# Fitting a nanobody to a DUF1127 protein

How does a binder satisfy a surface that is both oily and charged? This largely helical site on a DUF1127 domain-containing protein from Tropicimonas mixes leucines and methionine with acidic and basic residues. Nonpolar groups favor burial, while charged groups need water or polar partners.

Target sequence: MAMNDVALGTLPGVSPLRTLRANFADWRRRRAIFWQTYRELDSMSDRELADLRMCRADFYYLAKCKAEAAV

Starting nanobody: QVQLQESGGGLVQPGGSLRLSCAASGRTSSRLLMGWFRQAPGKGREFVASITWSDGSTDYTDSVKGRFTISRDNAKNTMYLQMNNLKPEDTATYYCARIFRALGGLPWELGAHWGQGTQVTVSS

All structures here are computed, and all binding outcomes are predictions drawn from them, not measurements. Numbering is sequential along each chain, not by an antibody scheme, and residues belong to the binder unless labelled as the target's. Each trial modifies the current lead, initially the starting nanobody.

## Trial 1: R27K and G104N

R27 in CDR1 grazes target D51, and the backbone of G104 in CDR3 hydrogen-bonds to target K66. Is predicted binding up, down or flat after both mutations?

Result: Flat, so the lead stands. Both contacts persist, consistent with a backbone bond needing no particular side chain.

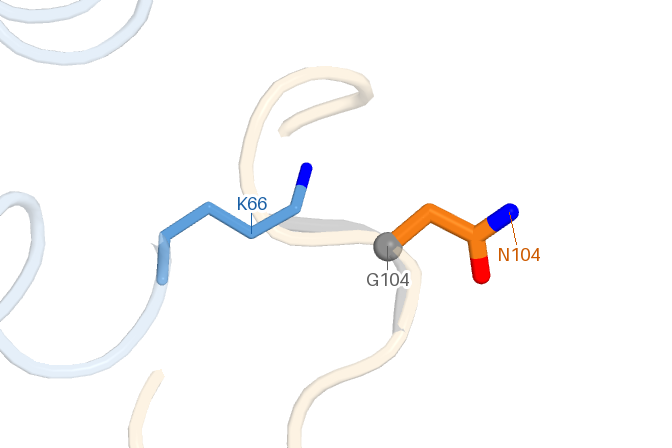
G104N beside target K66, with the old side chain gray, the new one orange and target residues blue. Only one of the repeated predictions is pictured each time, with dashes for its possible hydrogen bonds; the text goes by what most predictions agree on, which may be fewer bonds.

## Trial 2: R31Q and L103W

R31 in CDR1 hydrogen-bonds to target S43 and forms a salt bridge with target E48. L103 in CDR3 rests against target L41 and L62. Pick the word for predicted binding: stronger or weaker?

Result: Weaker, with no reliable pose. Lost charge or tryptophan's bulk could be responsible.

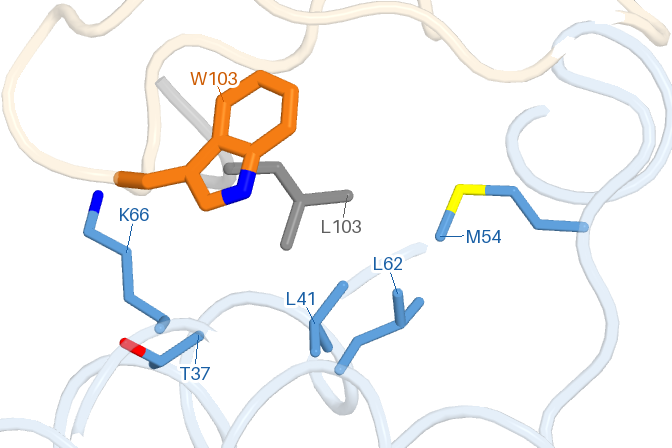
L103W overlaid on the earlier pose, near target L41, M54 and L62.

## Trial 3: R31A and A102N

R31 engages target S43 and E48. A102 in CDR3 touches target E40 and bonds through its backbone to target K66. Which describes the modelled variant, a stronger binder or a weaker one?

Result: A weaker one, of uncertain placement. Alanine cannot make arginine's polar contacts, and asparagine may crowd position 102.

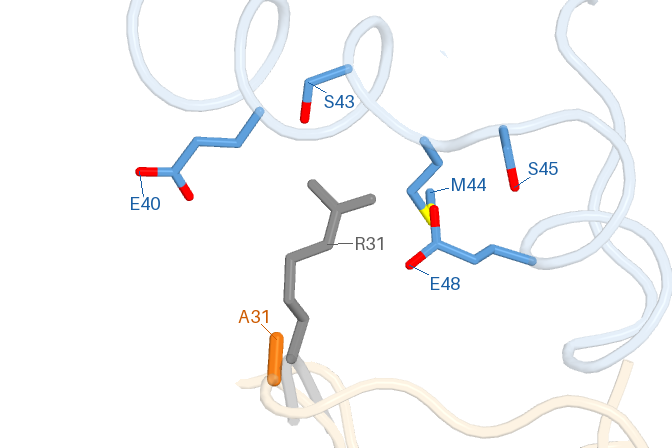
R31A overlaid on the earlier pose, near target S43, M44 and E48.

## Trial 4: R27P

R27 only brushes target D51. Is proline predicted to make a better binder?

Result: No, a worse one, without a dependable pose. So slight a contact does not explain the loss.

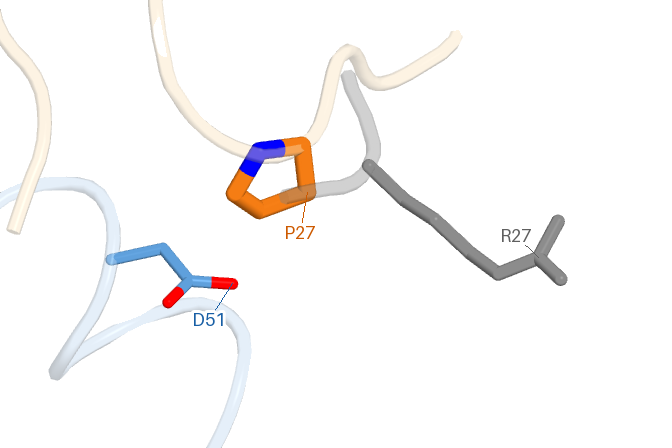
R27P beside target D51.

## Trial 5: L110M

L110 in CDR3 lies against target C65. Is the variant expected to bind worse than the current lead?

Result: Yes, worse, and its pose is unresolved. Flexible methionine may fit less well than a branched side chain.

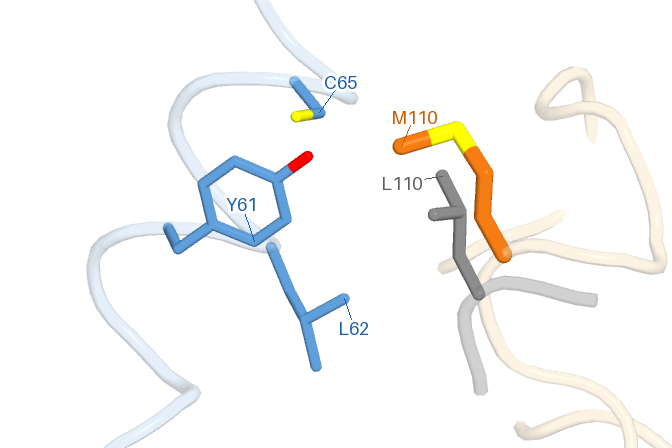
L110M near target Y61, L62 and C65.

## Trial 6: I99V

I99 in CDR3 has no persistent target contact. Is the variant a stronger predicted binder?

Result: No, equivalent, and I99 stays. Valine also makes no lasting contact, so the missing carbon probably matters little.

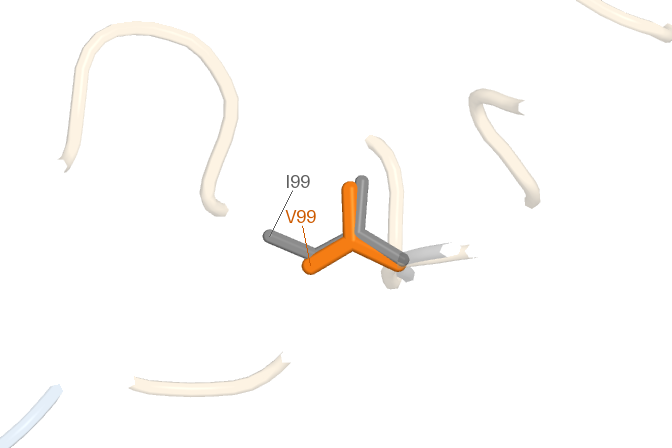
I99V, with no target residue close enough to draw.

## Trial 7: R31Y and L106F

R31 bonds to target S43 and E48, while L106 in CDR3 covers target C65 and K66. Does computed binding go up, down or stay flat?

Result: Down, with no trustworthy pose. The cause could be lost charge or a poor fit of either ring.

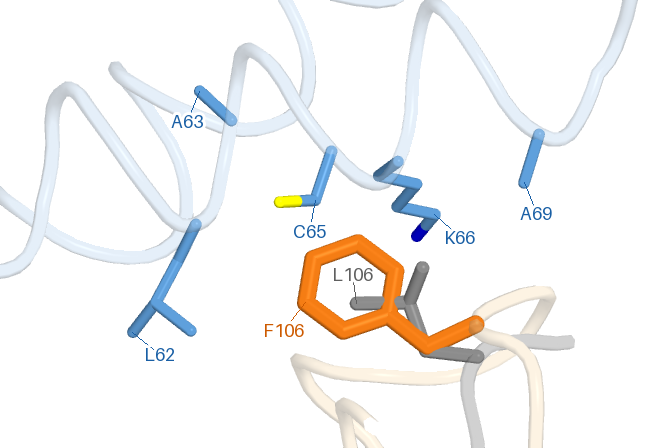
L106F near target C65, K66 and A69.

## Trial 8: R31K and L32Y

R31 pairs with target E48 and S43, and its CDR1 neighbor L32 touches target L52. Is "stronger" or "weaker" the word for predicted binding?

Result: Weaker, so the starting design still leads. Without a settled pose, neither mutation can be singled out.

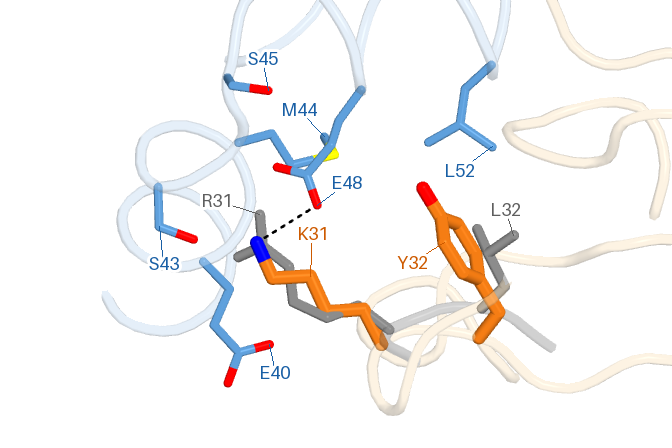
R31K and L32Y near target S43, E48 and L52.

## Trial 9: L33I

L33 in CDR1 makes no sustained target contact. Which fits the prediction, a stronger binder than the current lead or a weaker one?

Result: A stronger binder, and L33I is carried forward. I33 makes no sustained contact either, and S29 loses its hydrogen bond to target E48. The contacts do not explain the gain, though altered branching might influence loop shape.

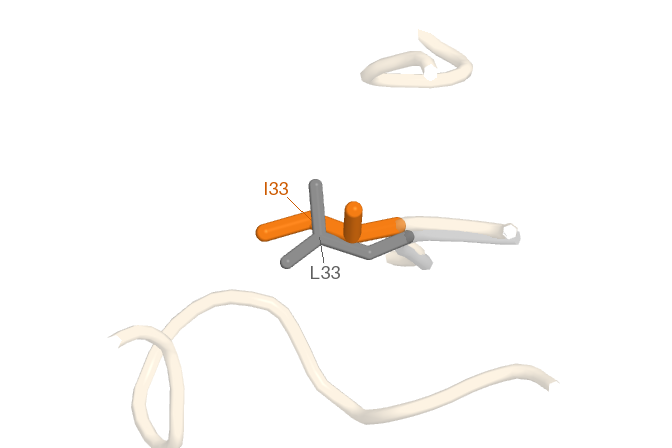
L33I, with no target residue close enough to draw.

## Trial 10: R27T

R27 still skims target D51. Does threonine improve modelled binding?

Result: No, it is no different, and R27 stays. T27 hydrogen-bonds to target R47 and, through its backbone, target D51, while S29 regains its bond to target E48. These bonds may merely replace ones made with water.

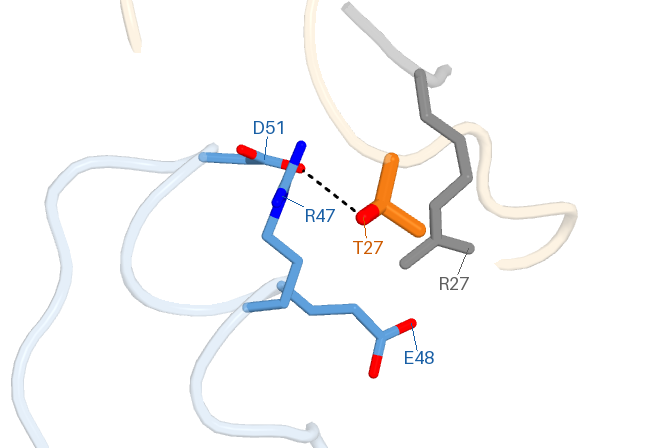
R27T near target R47, E48 and D51.

## Trial 11: R27P and R31K

R27 grazes target D51. R31 bonds to target S43 and E48 and now leans on target M44. Is the variant predicted to bind worse?

Result: No, better, and both mutations are kept. P27 brushes target R47 and D51. K31 bonds to the backbone of target S43 and touches target M44 but lacks the salt bridge, while S29 packs and hydrogen-bonds with target E48. Both mutations appeared in losing variants earlier, so their effects seem to depend on neighboring residues.

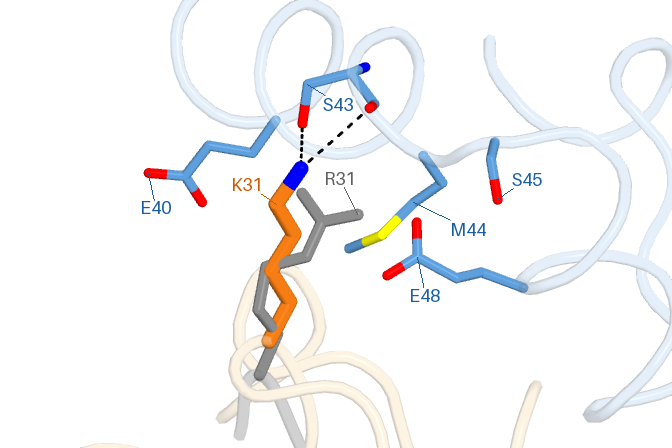
R31K near target S43, M44 and E48.

## Trial 12: R98W

R98 in CDR3 hydrogen-bonds to the backbone of target D51. Is the variant expected to bind more strongly than the current lead?

Result: No, far more weakly, with no reliable pose. A rigid indole probably cannot reproduce arginine's reach to that backbone.

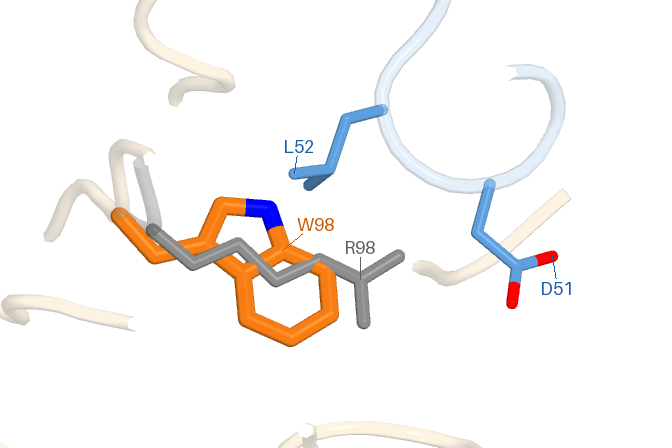
R98W near target D51 and L52.

## Trial 13: A102E

A102 sits against target E40, its backbone bonded to target K66. Up, down or flat: where does predicted binding go?

Result: Far down, and the placement is uncertain. Target E40 may repel glutamate, and crowding would also fit the earlier loss involving asparagine.

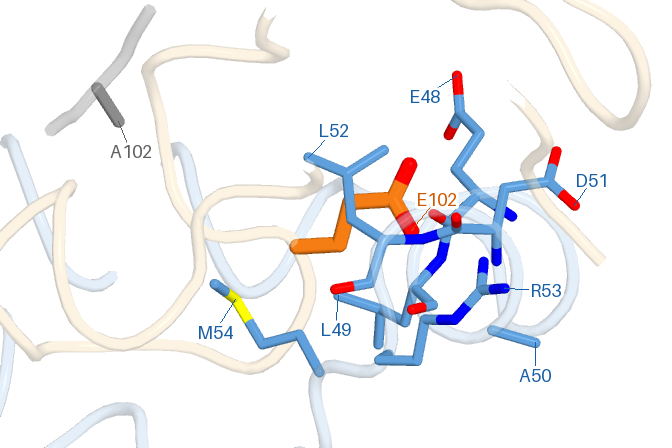
A102E overlaid on the earlier pose, with target residues E48 through M54.

## Trial 14: F100A

F100 in CDR3 nestles among target L41, M44, L49, L52 and M54. Choose the word for modelled binding: stronger or weaker?

Result: Stronger, and F100A joins the lead. A100 touches only target M44, so contacts do not explain the gain. Removing the ring may let surrounding residues settle more comfortably.

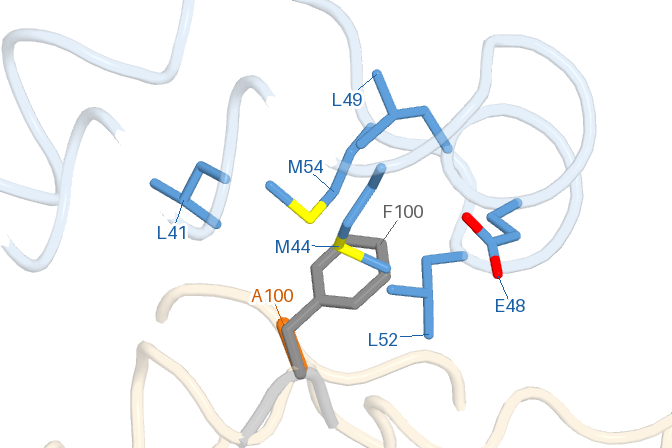
F100A among target L41, M44, L49, L52 and M54.

## Trial 15: L32F and G104A

L32 touches target L52, and the G104 backbone bonds to target K66. Does the prediction describe a stronger binder or a weaker one?

Result: A stronger binder, and both mutations are kept. F32 spans target E48, D51 and L52, A104 retains the backbone bond, and K31 leaves target M44. The ring's broader coverage is a plausible contributor, but neither mutation is tested alone.

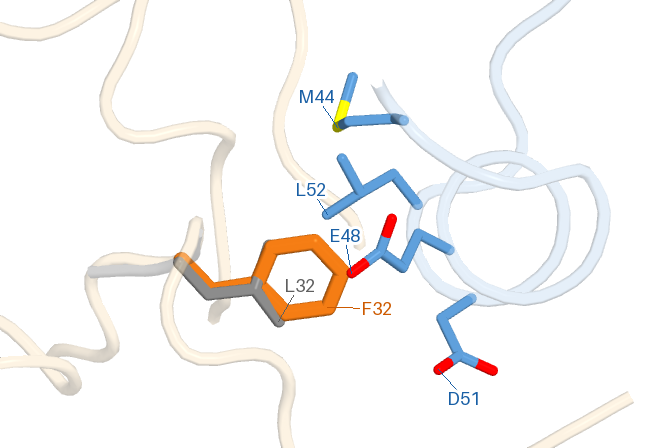
L32F near target E48, D51 and L52.

## Trial 16: G26Q

G26 in CDR1 lightly touches target R47. Does glutamine make a better predicted binder?

Result: No, it is no different, and G26 stays. Q26 only skims target R47 and D51, suggesting a peripheral position. Framework Q3 loses a hydrogen bond to target R53.

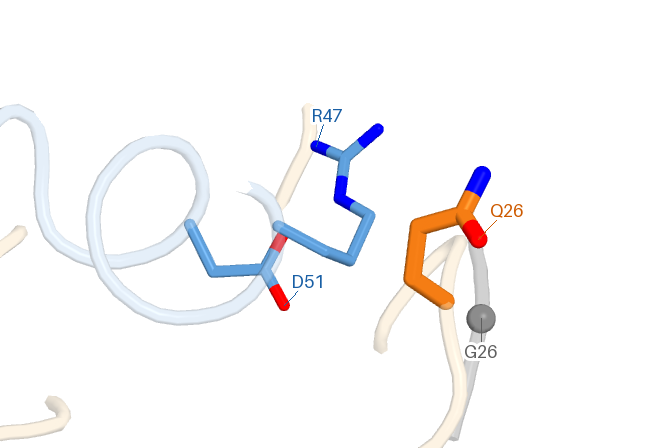
G26Q near target R47 and D51.

## Trial 17: P27R

P27 brushes target R47 and D51. Is computed binding worse with arginine restored?

Result: No, the two are comparable, and P27 stays. R27 grazes target D51, and Q3 again loses its bond to target R53. Proline appears dispensable in this background.

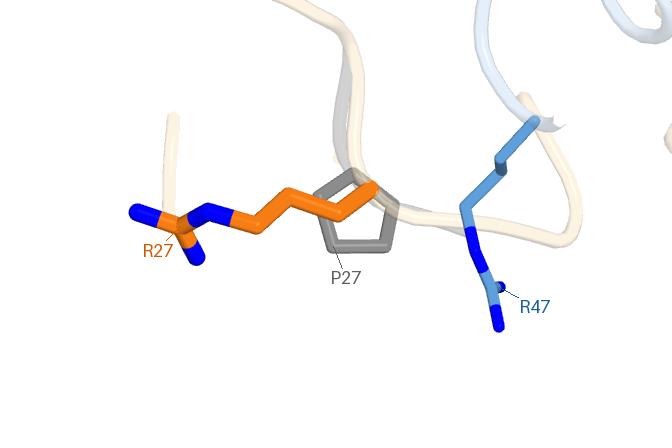
P27R beside target R47.

## Trial 18: S29R

S29 in CDR1 packs and hydrogen-bonds with target E48. Is the variant a stronger predicted binder than the current lead?

Result: No, far weaker. R29 merely grazes target D51. Although K31 gains packing against target E48, Q3 loses its bond to target R53, and H113 in CDR3 loses one to the backbone of target D51. Arginine is probably too long here, despite its complementary charge.

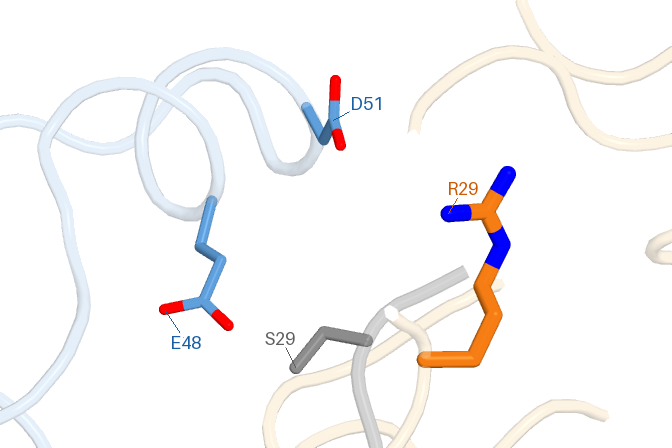
S29R near target E48 and D51.

## Trial 19: L110I

L110 rests on target C65. Is predicted binding up, down or flat with isoleucine?

Result: Flat, and L110 stays. I110 only brushes target L62 and Y61, so contact with target C65 from this position seems optional.

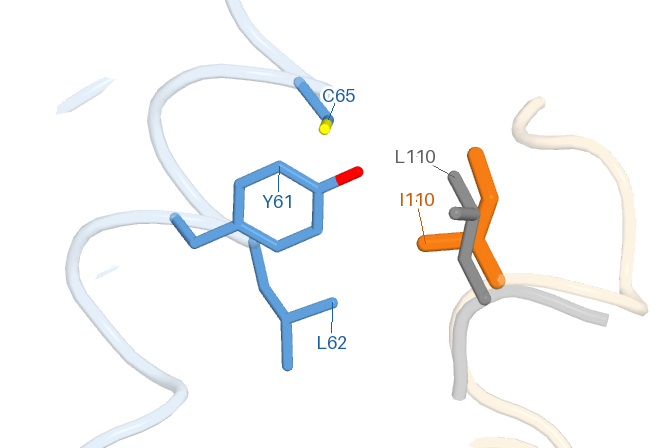
L110I near target Y61, L62 and C65.

## What this target wants

The best design carries R27P, R31K, L32F, L33I, F100A and G104A. It is predicted to bind far better than the start, with a confidently modelled interface.

Final sequence: QVQLQESGGGLVQPGGSLRLSCAASGPTSSKFIMGWFRQAPGKGREFVASITWSDGSTDYTDSVKGRFTISRDNAKNTMYLQMNNLKPEDTATYYCARIARALAGLPWELGAHWGQGTQVTVSS

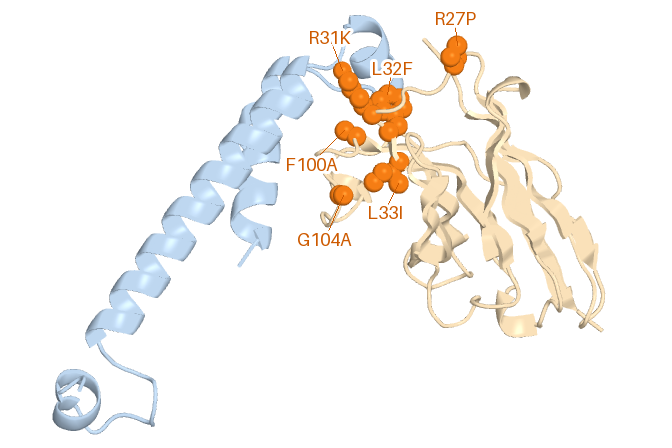
The final complex, with the target pale blue, the binder pale orange and side chains that differ from the start as orange spheres.

Around target S43, E48, D51 and L52, the predictions favor small, polar S29, basic K31 and aromatic F32. In the final model, K31 bonds to target S43 and forms a salt bridge with target E48. R98 and H113 supply hydrogen bonds to the backbone of target D51, while H113 and Q3 bond to target R53.

Across the nonpolar surface, they favor modest side chains: alanine at 100 against target M44, alanine at 102 against target E40 and L41, and leucines at 103 and 106 covering target L41, L62, C65 and K66. The backbone at 102 and 104 holds target K66. Position 110 accepts leucine or isoleucine, and isoleucine is preferred at 33 despite lacking steady contact.

The predictions argue against arginine at 29, tryptophan at 98, glutamate at 102 and methionine at 110. Aromatics at 103 and 106 are suspect, though tested only alongside other mutations. Overall, fit appears to matter more than simply adding contacts.